# Swapping residues in a minibinder against a LAGLIDADG homing endonuclease

The target was an Agrobacterium LAGLIDADG family homing endonuclease, or possibly one domain of it: MKTWSEDAFAGYLAAMIDGEGHIEVISSCSVRIRIANTIKHTLDAMVERLGFGRVIEYARPKDKNYKRLFCLEVSNSRDIKTLFGICGTFIHMKADQMEAALAIVDRVLLEGDRIDERNRAILAAIKAGDRKQNEIAKAFGVSPQLVSHIKLGHTWATVISGHRARALGKKFPRESSQSFRLHGEPT

The starting binder had 64 residues: MSMKELFDEVIERAILDDDAYNRTRHMPPEDAIEFVAREYFGVDLSDEELDQMMEFFDEFAAEN

A model of the two together, with the target as the first chain:
Amino acid sequence: MKTWSEDAFAGYLAAMIDGEGHIEVISSCSVRIRIANTIKHTLDAMVERLGFGRVIEYARPKDKNYKRLFCLEVSNSRDIKTLFGICGTFIHMKADQMEAALAIVDRVLLEGDRIDERNRAILAAIKAGDRKQNEIAKAFGVSPQLVSHIKLGHTWATVISGHRARALGKKFPRESSQSFRLHGEPT
Amino acid sequence: MSMKELFDEVIERAILDDDAYNRTRHMPPEDAIEFVAREYFGVDLSDEELDQMMEFFDEFAAEN
Repeated sequence: MKTWSEDAFAGYLAAMIDGEGHIEVISSCSVRIRIANTIKHTLDAMVERLGFGRVIEYARPKDKNYKRLFCLEVSNSRDIKTLFGICGTFIHMKADQMEAALAIVDRVLLEGDRIDERNRAILAAIKAGDRKQNEIAKAFGVSPQLVSHIKLGHTWATVISGHRARALGKKFPRESSQSFRLHGEPT
Repeated sequence: MSMKELFDEVIERAILDDDAYNRTRHMPPEDAIEFVAREYFGVDLSDEELDQMMEFFDEFAAEN
């Protein structure tokens, strides 16, 4: 896969989604793409070529002699949009499911952009210094606590992103370390 | 489960889980905490419990 043309990879990825994939609407604001296979190294190569996603192993009933089953999973909204940007024109069997998923993803990303723009405007109003913070909160229809968090750089996004970068510690996921850490308890 | 233990679980989930991170990264802290608690842990926070969670968040944010 590493040496494939963009079109060859896009066609392969679309065929895998149509044949083996699941486009799952988890909630009104969450979508998940899964590709299940018994051959782990193929899914690993897809993640390597994509630069995102993860390969997990399904739990299997112990009272049956099932083959080990693995899943490529993509749940990040930006990554799902990129995934369908690569292969979406080649998806046929699940085209309606893809379009429903993209409607959710696009709404989530657009709302995120709107919130970023609003928060920049609030910060500009704080820096202008011509209104009290509670007056700014009322003008923007937000809590005074949010205005204070924006002033201090203590927004959820800023705090969580900083900790996430330290906790993950890598530019690229490792299969065992990433899966184990995401499902492990804190120590 | 104490409110501090729940807060620690909520924060860890939002940091480490791609789904929780992406769904909440643009929310105010109070909305994100309520969302993660309800969606991943099945807990509906009262107003008093949410106020306590926000005190924990302010302390957590200040430590960085």

The site on the target combined strand and loop residues around S27–V31 and E73–N76 with two largely helical stretches, R107–N119 and S143–L168. It offered a mix of hydrophobic, small polar and charged side chains. Nothing here was tested at the bench; both the structures and the outcomes are model predictions.

Each variant was built on the best design so far, the incumbent. The first incumbent was the starting binder, which could not be placed on the target with confidence.

## E9S

This swap shortened E9, a glutamate in binder helix 1 with no assignable target partner. The E9S variant was predicted to bind about as well as the incumbent. It still lacked a reliable placement, leaving no contacts to interpret, and E9 stayed.

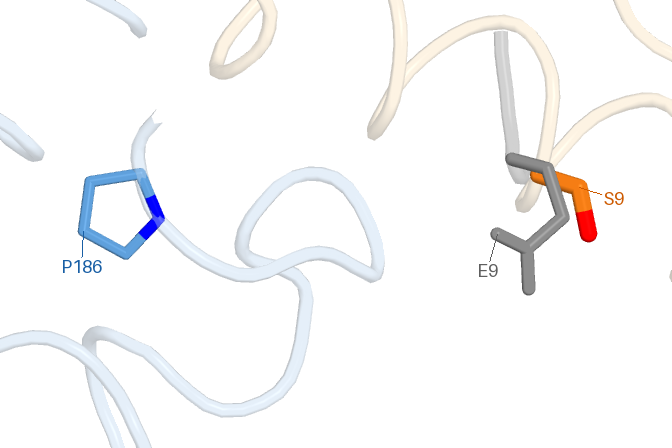
E9S is shown with target P186, with the old side chain in gray, the new one in orange and the target in blue. In every panel, a dashed line is a polar contact in that particular model; the text follows the consensus of the predictions, so the two can differ.

## R25F

R25 sat in the binder loop between helices 2 and 3, also without a known partner. With R25F included, the binder was expected to outbind the incumbent by a wide margin, and the swap was kept. A defined complex emerged, in which the F25 backbone hydrogen-bonded to target T155. That bond needs no aromatic ring, so the contacts did not explain the size of the gain.

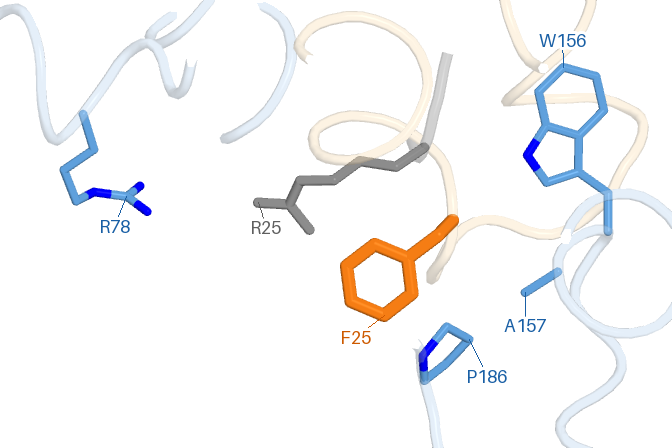
R25F is shown with target R78, W156, A157 and P186.

## L16P, D17E and E30W

Binder L16 in helix 1 grazed target R164 and A167, and loop residue D17 hydrogen-bonded to target S30. E30 in helix 3 lay against target L146 and bonded to H149. Taking on these swaps brought a predicted loss of binding, so they were dropped.

The binder shifted: P16 had no steady partner, E17 met target R54, and W30 lay on target S143 and Q145. Proline may have distorted the helix, though the lost hydrogen bonds could also have been responsible.

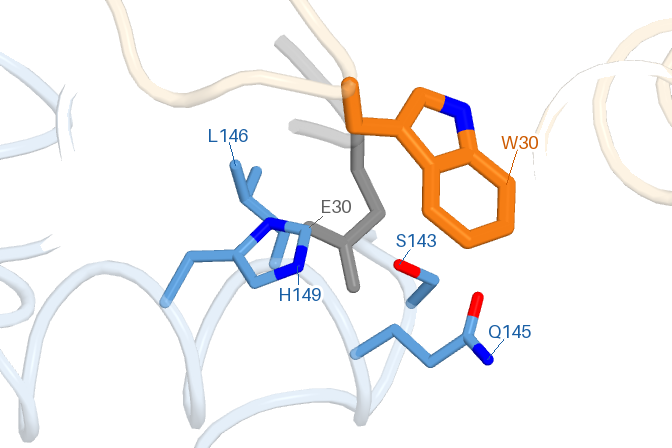
E30W is shown with target S143, Q145, L146 and H149.

## H26G

Binder loop residue H26 rested against target D116 and hydrogen-bonded to it. The model suggested that H26G severely hindered recognition, and the incumbent stood. The variant no longer docked convincingly. Glycine removes the side chain and frees the backbone, and this version of the binder apparently could not absorb that change.

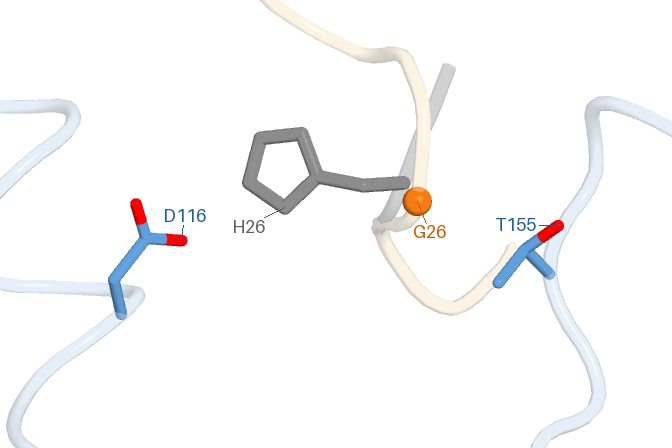
H26G, laid onto the earlier design's pose, is shown with target D116 and T155.

## E30K and A61V

Binder E30 contacted target L146 and H149, while A61 in helix 4 touched target V159. This variant was computed to be a far weaker binder and was discarded.

In a shifted pose, K30 found no consistent partner and V61 touched target H154 and V159. The binder's backbone bonds from T24, F25 and M27 to target T155 and W156 disappeared. Either the charge reversal or the bulkier valine could have pulled that segment out of register.

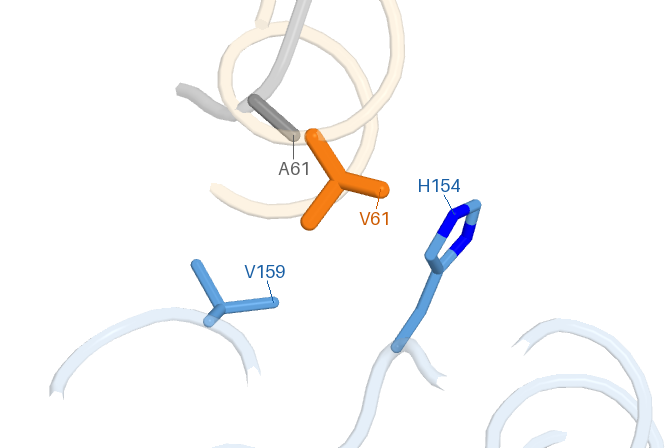
A61V is shown with target H154 and V159.

## T24S and E39Q

T24 in binder helix 2 held target W156 through packing and hydrogen bonds. E39 in helix 3 formed a salt bridge with target R107 and touched C29 and the like-charged E111. With both swaps, the binder was expected to underperform the incumbent, so neither was kept.

The binder moved, and S24 retained a hydrogen bond to target W156 but lost the packing, while Q39 only brushed target I26. Threonine's methyl group and glutamate's charge may both have helped seat the binder.

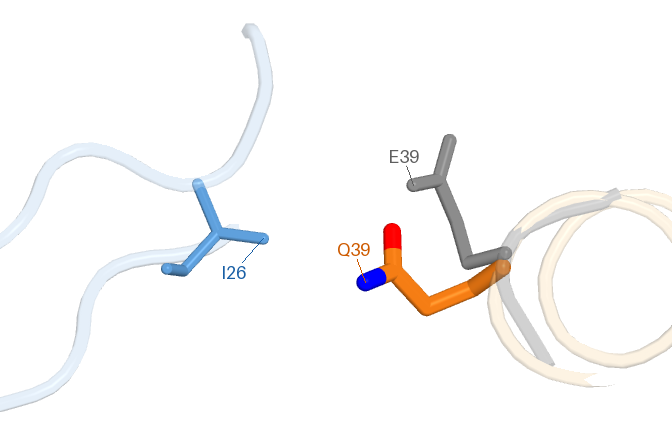
E39Q is shown with target I26, the old binder laid onto the new pose.

## F25K

Binder F25 bonded to target T155 through its backbone. Putting lysine there produced essentially no change in predicted binding, and F25 stayed. K25 preserved that bond and added a main-chain bond to target A157. Since lysine was tolerated, the earlier gain from replacing arginine probably required neither a ring nor the removal of positive charge.

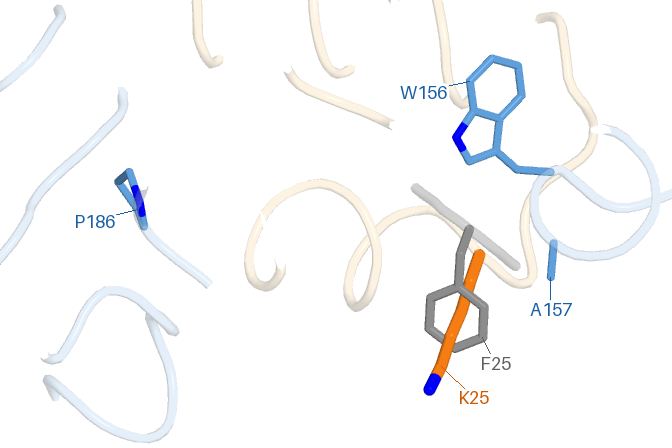
F25K is shown with target W156, A157 and P186.

## Y40H

Y40 in binder helix 3 leaned on target C29 and S30. The model suggested that Y40H made little difference to recognition, and it was not adopted. H40 only skimmed target C29, implying that the tyrosine's packing contributed little at this stage.

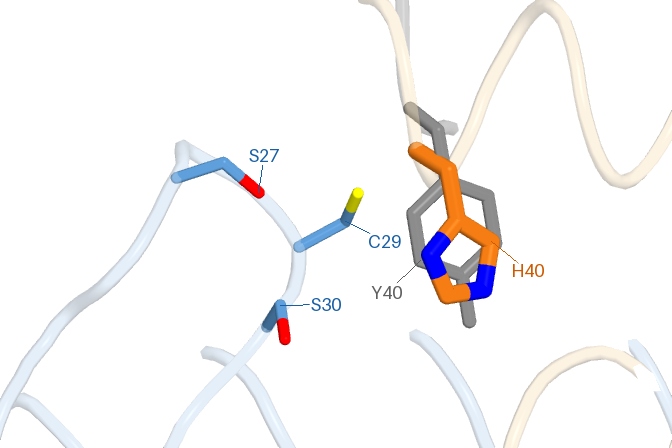
Y40H is shown with target S27, C29 and S30.

## R23N and H26G

R23 in binder helix 2 touched target V108 but sat near the positive R78, while binder H26 bonded to target D116. The double variant was predicted to be a stronger binder and became the incumbent.

N23 lightly touched target S77, V108 and L109, G26 grazed target T155, and binder F25 lost its backbone bond. H26G alone had been very damaging on the same incumbent, so R23N changed how glycine was tolerated. Relief of arginine–arginine repulsion is a plausible reason, although R23N was never tried alone.

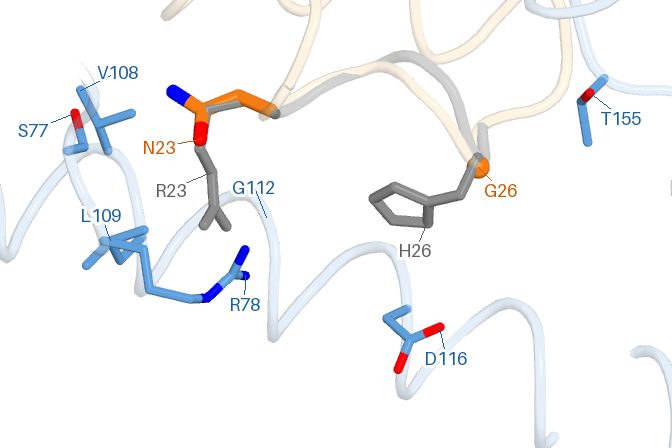
R23N and H26G are shown with target S77, R78, V108, L109, D116 and T155.

## D19A and V36I

D19 in binder helix 2 hydrogen-bonded to target S77, and V36 in helix 3 touched target W156. With this pair included, the binder was expected to outbind the incumbent, and both were carried forward.

A19 settled against target S30, I36 stayed on target W156, and binder D17 gained a hydrogen bond to target S30. Alanine may have avoided the cost of burying a charge, and isoleucine may have fitted the tryptophan more snugly. Their contributions could not be separated.

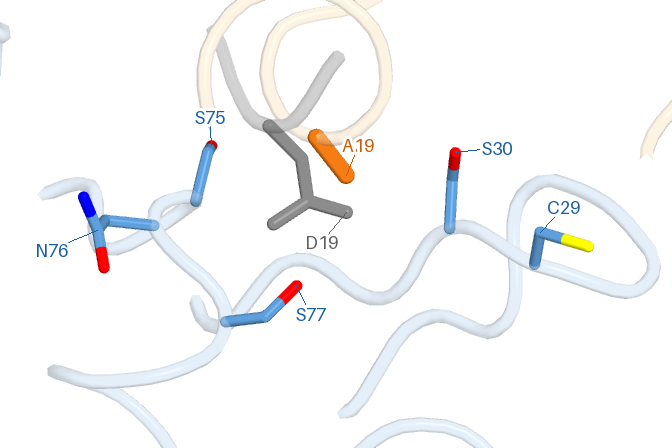
D19A is shown with target C29, S30, S75, N76 and S77.

## F25L and A32S

Binder F25 now lay against target A157, G184 and E185, and A32 in helix 3 touched target W156. Taking on both swaps left modelled binding about level, so the incumbent remained. L25 touched target A157 and made a backbone bond to T155, while S32 added a hydrogen bond to target W156. The new bonds may merely have offset the cost of stripping water from polar groups and the packing lost elsewhere.

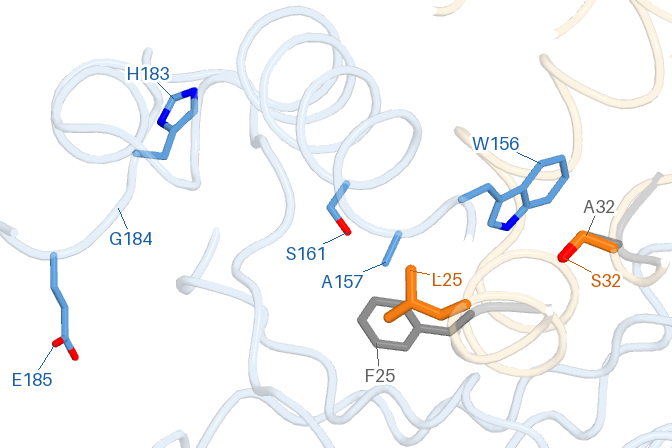
F25L and A32S are shown with target W156, A157, G184 and E185.

## N22E

N22 in binder helix 2 contacted target N76 and P186. The model suggested that N22E hardly affected recognition, and it was set aside. E22 lay against target S75 and N76 and bonded to the latter's backbone. Binder D18 meanwhile exchanged its contacts with target S75 for a salt bridge to R32, apparently an even trade.

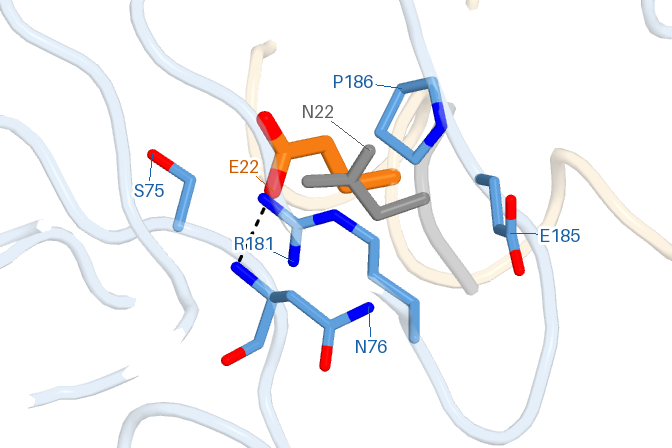
N22E is shown with target S75, N76 and P186.

## M27I

Binder loop residue M27 rested on target I115 and shared a main-chain hydrogen bond with W156. The M27I variant was predicted to be a weaker binder and was rejected. I27 still touched target I115, but the bond was gone. Isoleucine branches close to the backbone, which may have disfavored the loop shape that bond needed.

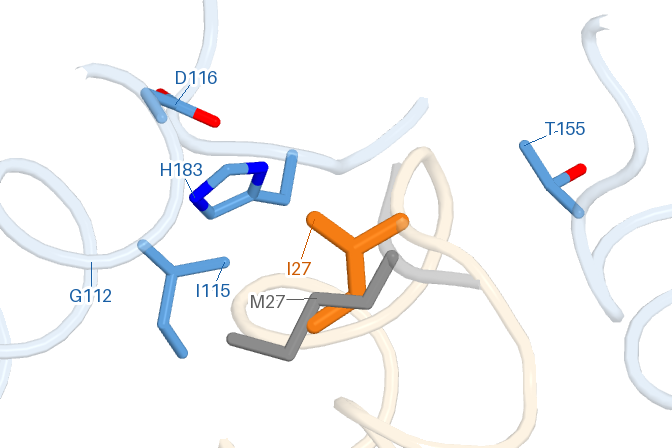
M27I is shown with target G112, I115, D116 and T155.

## R13Q and A19G

R13 in binder helix 1 scarcely reached target S27, and A19 sat on target S30. With these swaps, the binder was expected to track the incumbent closely, and neither was retained. Q13 remained peripheral, and G19 only brushed target S30 and S75. New hydrogen bonds from binder D17, A20 and N23 to target S27, S30 and C29, respectively, may have compensated for the missing methyl group.

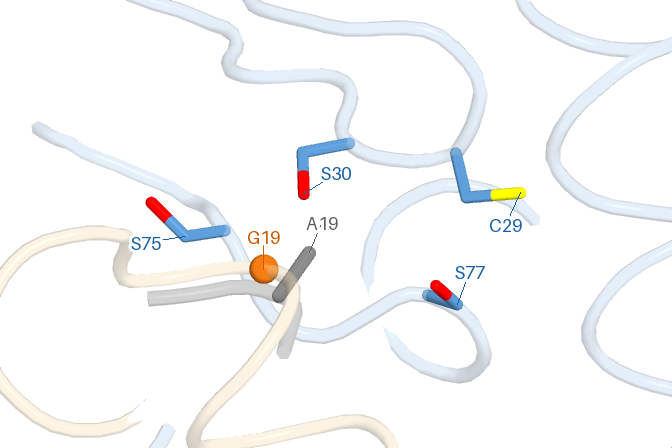
A19G is shown with target C29, S30, S75 and S77.

## Y21F, N22E and F25K

Y21 in binder helix 2 lay against target I160, S161, R164 and P186, hydrogen-bonding to S161. N22 touched target N76 and P186, and F25 touched target A157, G184 and E185. Taking on all three gave a predicted improvement in binding and a new incumbent.

F21 nestled among target A157, I160, S161 and R164 without the hydrogen bond. E22 met target S75 and N76, and the K25 backbone bonded to target T155. Phenylalanine plausibly suited its partly nonpolar patch, and the other swaps had each been neutral alone. However, Y21F was never isolated and F25K had been tried on an older incumbent, so the credit belonged to the combination.

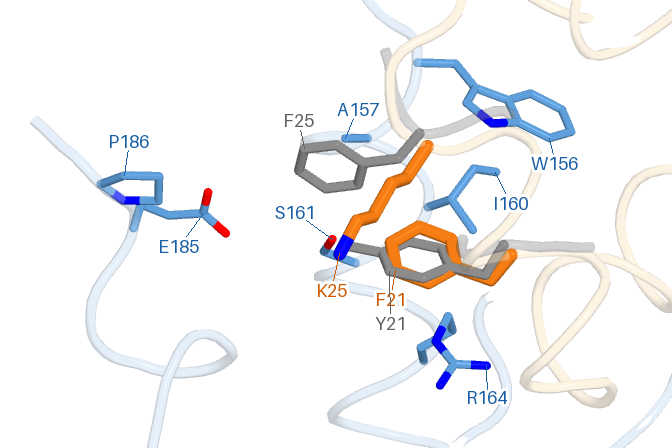
Y21F and F25K are shown with target W156, A157, I160, S161 and R164.

## D18Y, E30V and R38K

D18 in binder helix 2 formed salt bridges with target R54 and R164. In helix 3, E30 bonded to target H149 and R38 paired with target E111. The model suggested that these swaps greatly hindered recognition, and they were dropped.

Y18 lay on target A157, I160 and R164, V30 touched target Q145, L146 and H149 without a hydrogen bond, and K38 had no stable partner. The new packing was probably a poor substitute for the lost polar interactions.

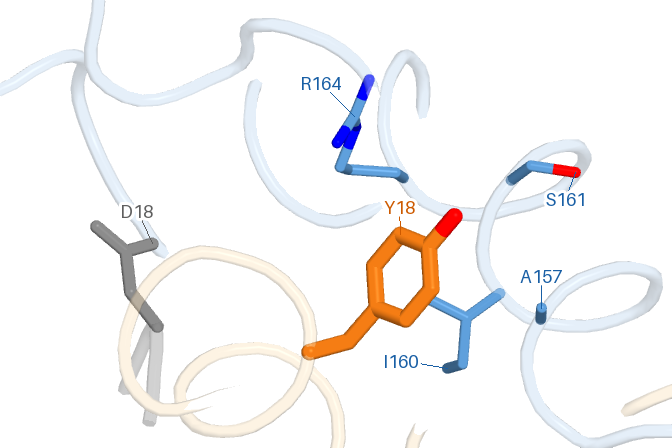
D18Y is shown with target A157, I160, S161 and R164, the old binder laid onto the new pose.

## I15L, A19R and F60M

I15 in binder helix 1 touched target H163 and R164, with a backbone bond to the latter. A19 sat on target S30 and S75, and F60 in helix 4 covered target V159 and H163. This variant was computed to bind far more weakly and was not kept.

L15 touched more of the target helix but lost its bond, and M60 retained only target H163. R19 spread across target I26, S30, V31, R32 and S75. Crowding and repulsion from target R32 were plausible causes, though the other swaps may have contributed.

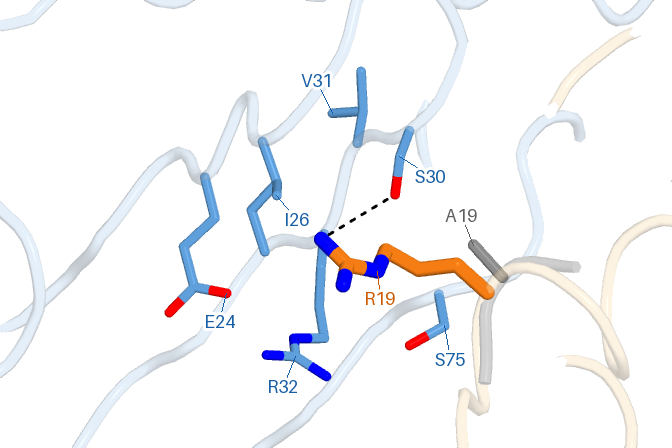
A19R is shown with target I26, S30, V31, R32 and S75.

## D17R, P28R and N64W

All three binder positions lay outside the helices. D17 hydrogen-bonded to target S30, P28 touched target L146, and the terminal N64 bonded to target H163. With these swaps included, the binder was expected to fall far short of the incumbent, which stayed. The variant had no trustworthy placement, so contacts could not identify the cause. Adding arginines against an arginine-rich site and losing proline's rigidity were both possibilities.

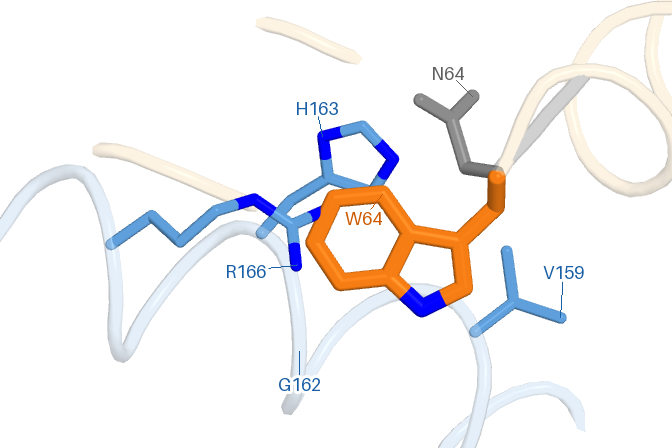
N64W, laid onto the earlier design's pose, is shown with target V159, G162, H163 and R166.

## The overall best and what this target wants

The best design carried D19A, Y21F, N22E, R23N, R25K, H26G and V36I: MSMKELFDEVIERAILDDAAFENTKGMPPEDAIEFIAREYFGVDLSDEELDQMMEFFDEFAAEN

It formed a confidently modelled interface and was predicted to bind far better than the start.

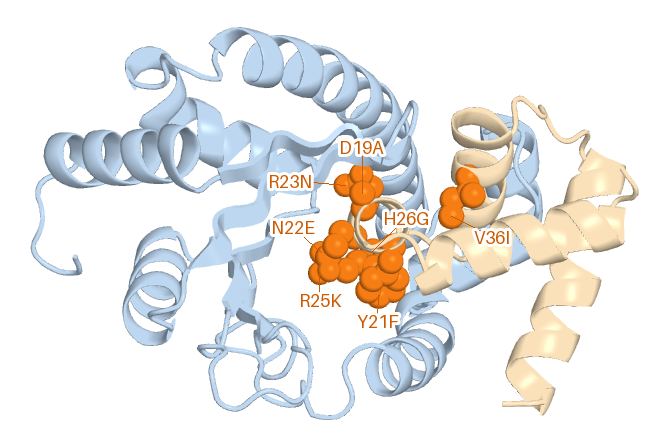
The final complex is shown with the target in pale blue, the binder in pale orange and the side chains that differ from the start as orange spheres.

The predictions favored a mostly hydrophobic cradle around target W156, built from binder V10, A14, T24, P29, A32, I33, I36 and F57. Binder I15, F21, F60 and A61 extended that packing along target A157–R164. They also favored keeping T24 and M27, whose backbones bonded to target W156, whereas binder position 25 accepted phenylalanine, leucine or lysine.

Around that core, the favored design kept matched polar groups: binder D17 with target S30, D18 with target R54 and R164, E30 with target H149, D31 with target R118, R38 with target E111, and E39 with target R107. A small, uncharged residue suited binder position 19, and G26 was favored only alongside N23.

The predictions argued against isoleucine at binder position 27 and arginine at 19, 23 or 25. They also disfavored variants that gave up those polar pairs, even for more packing. Much of that evidence came from combined swaps, so it is firmer for the groups than for any single member.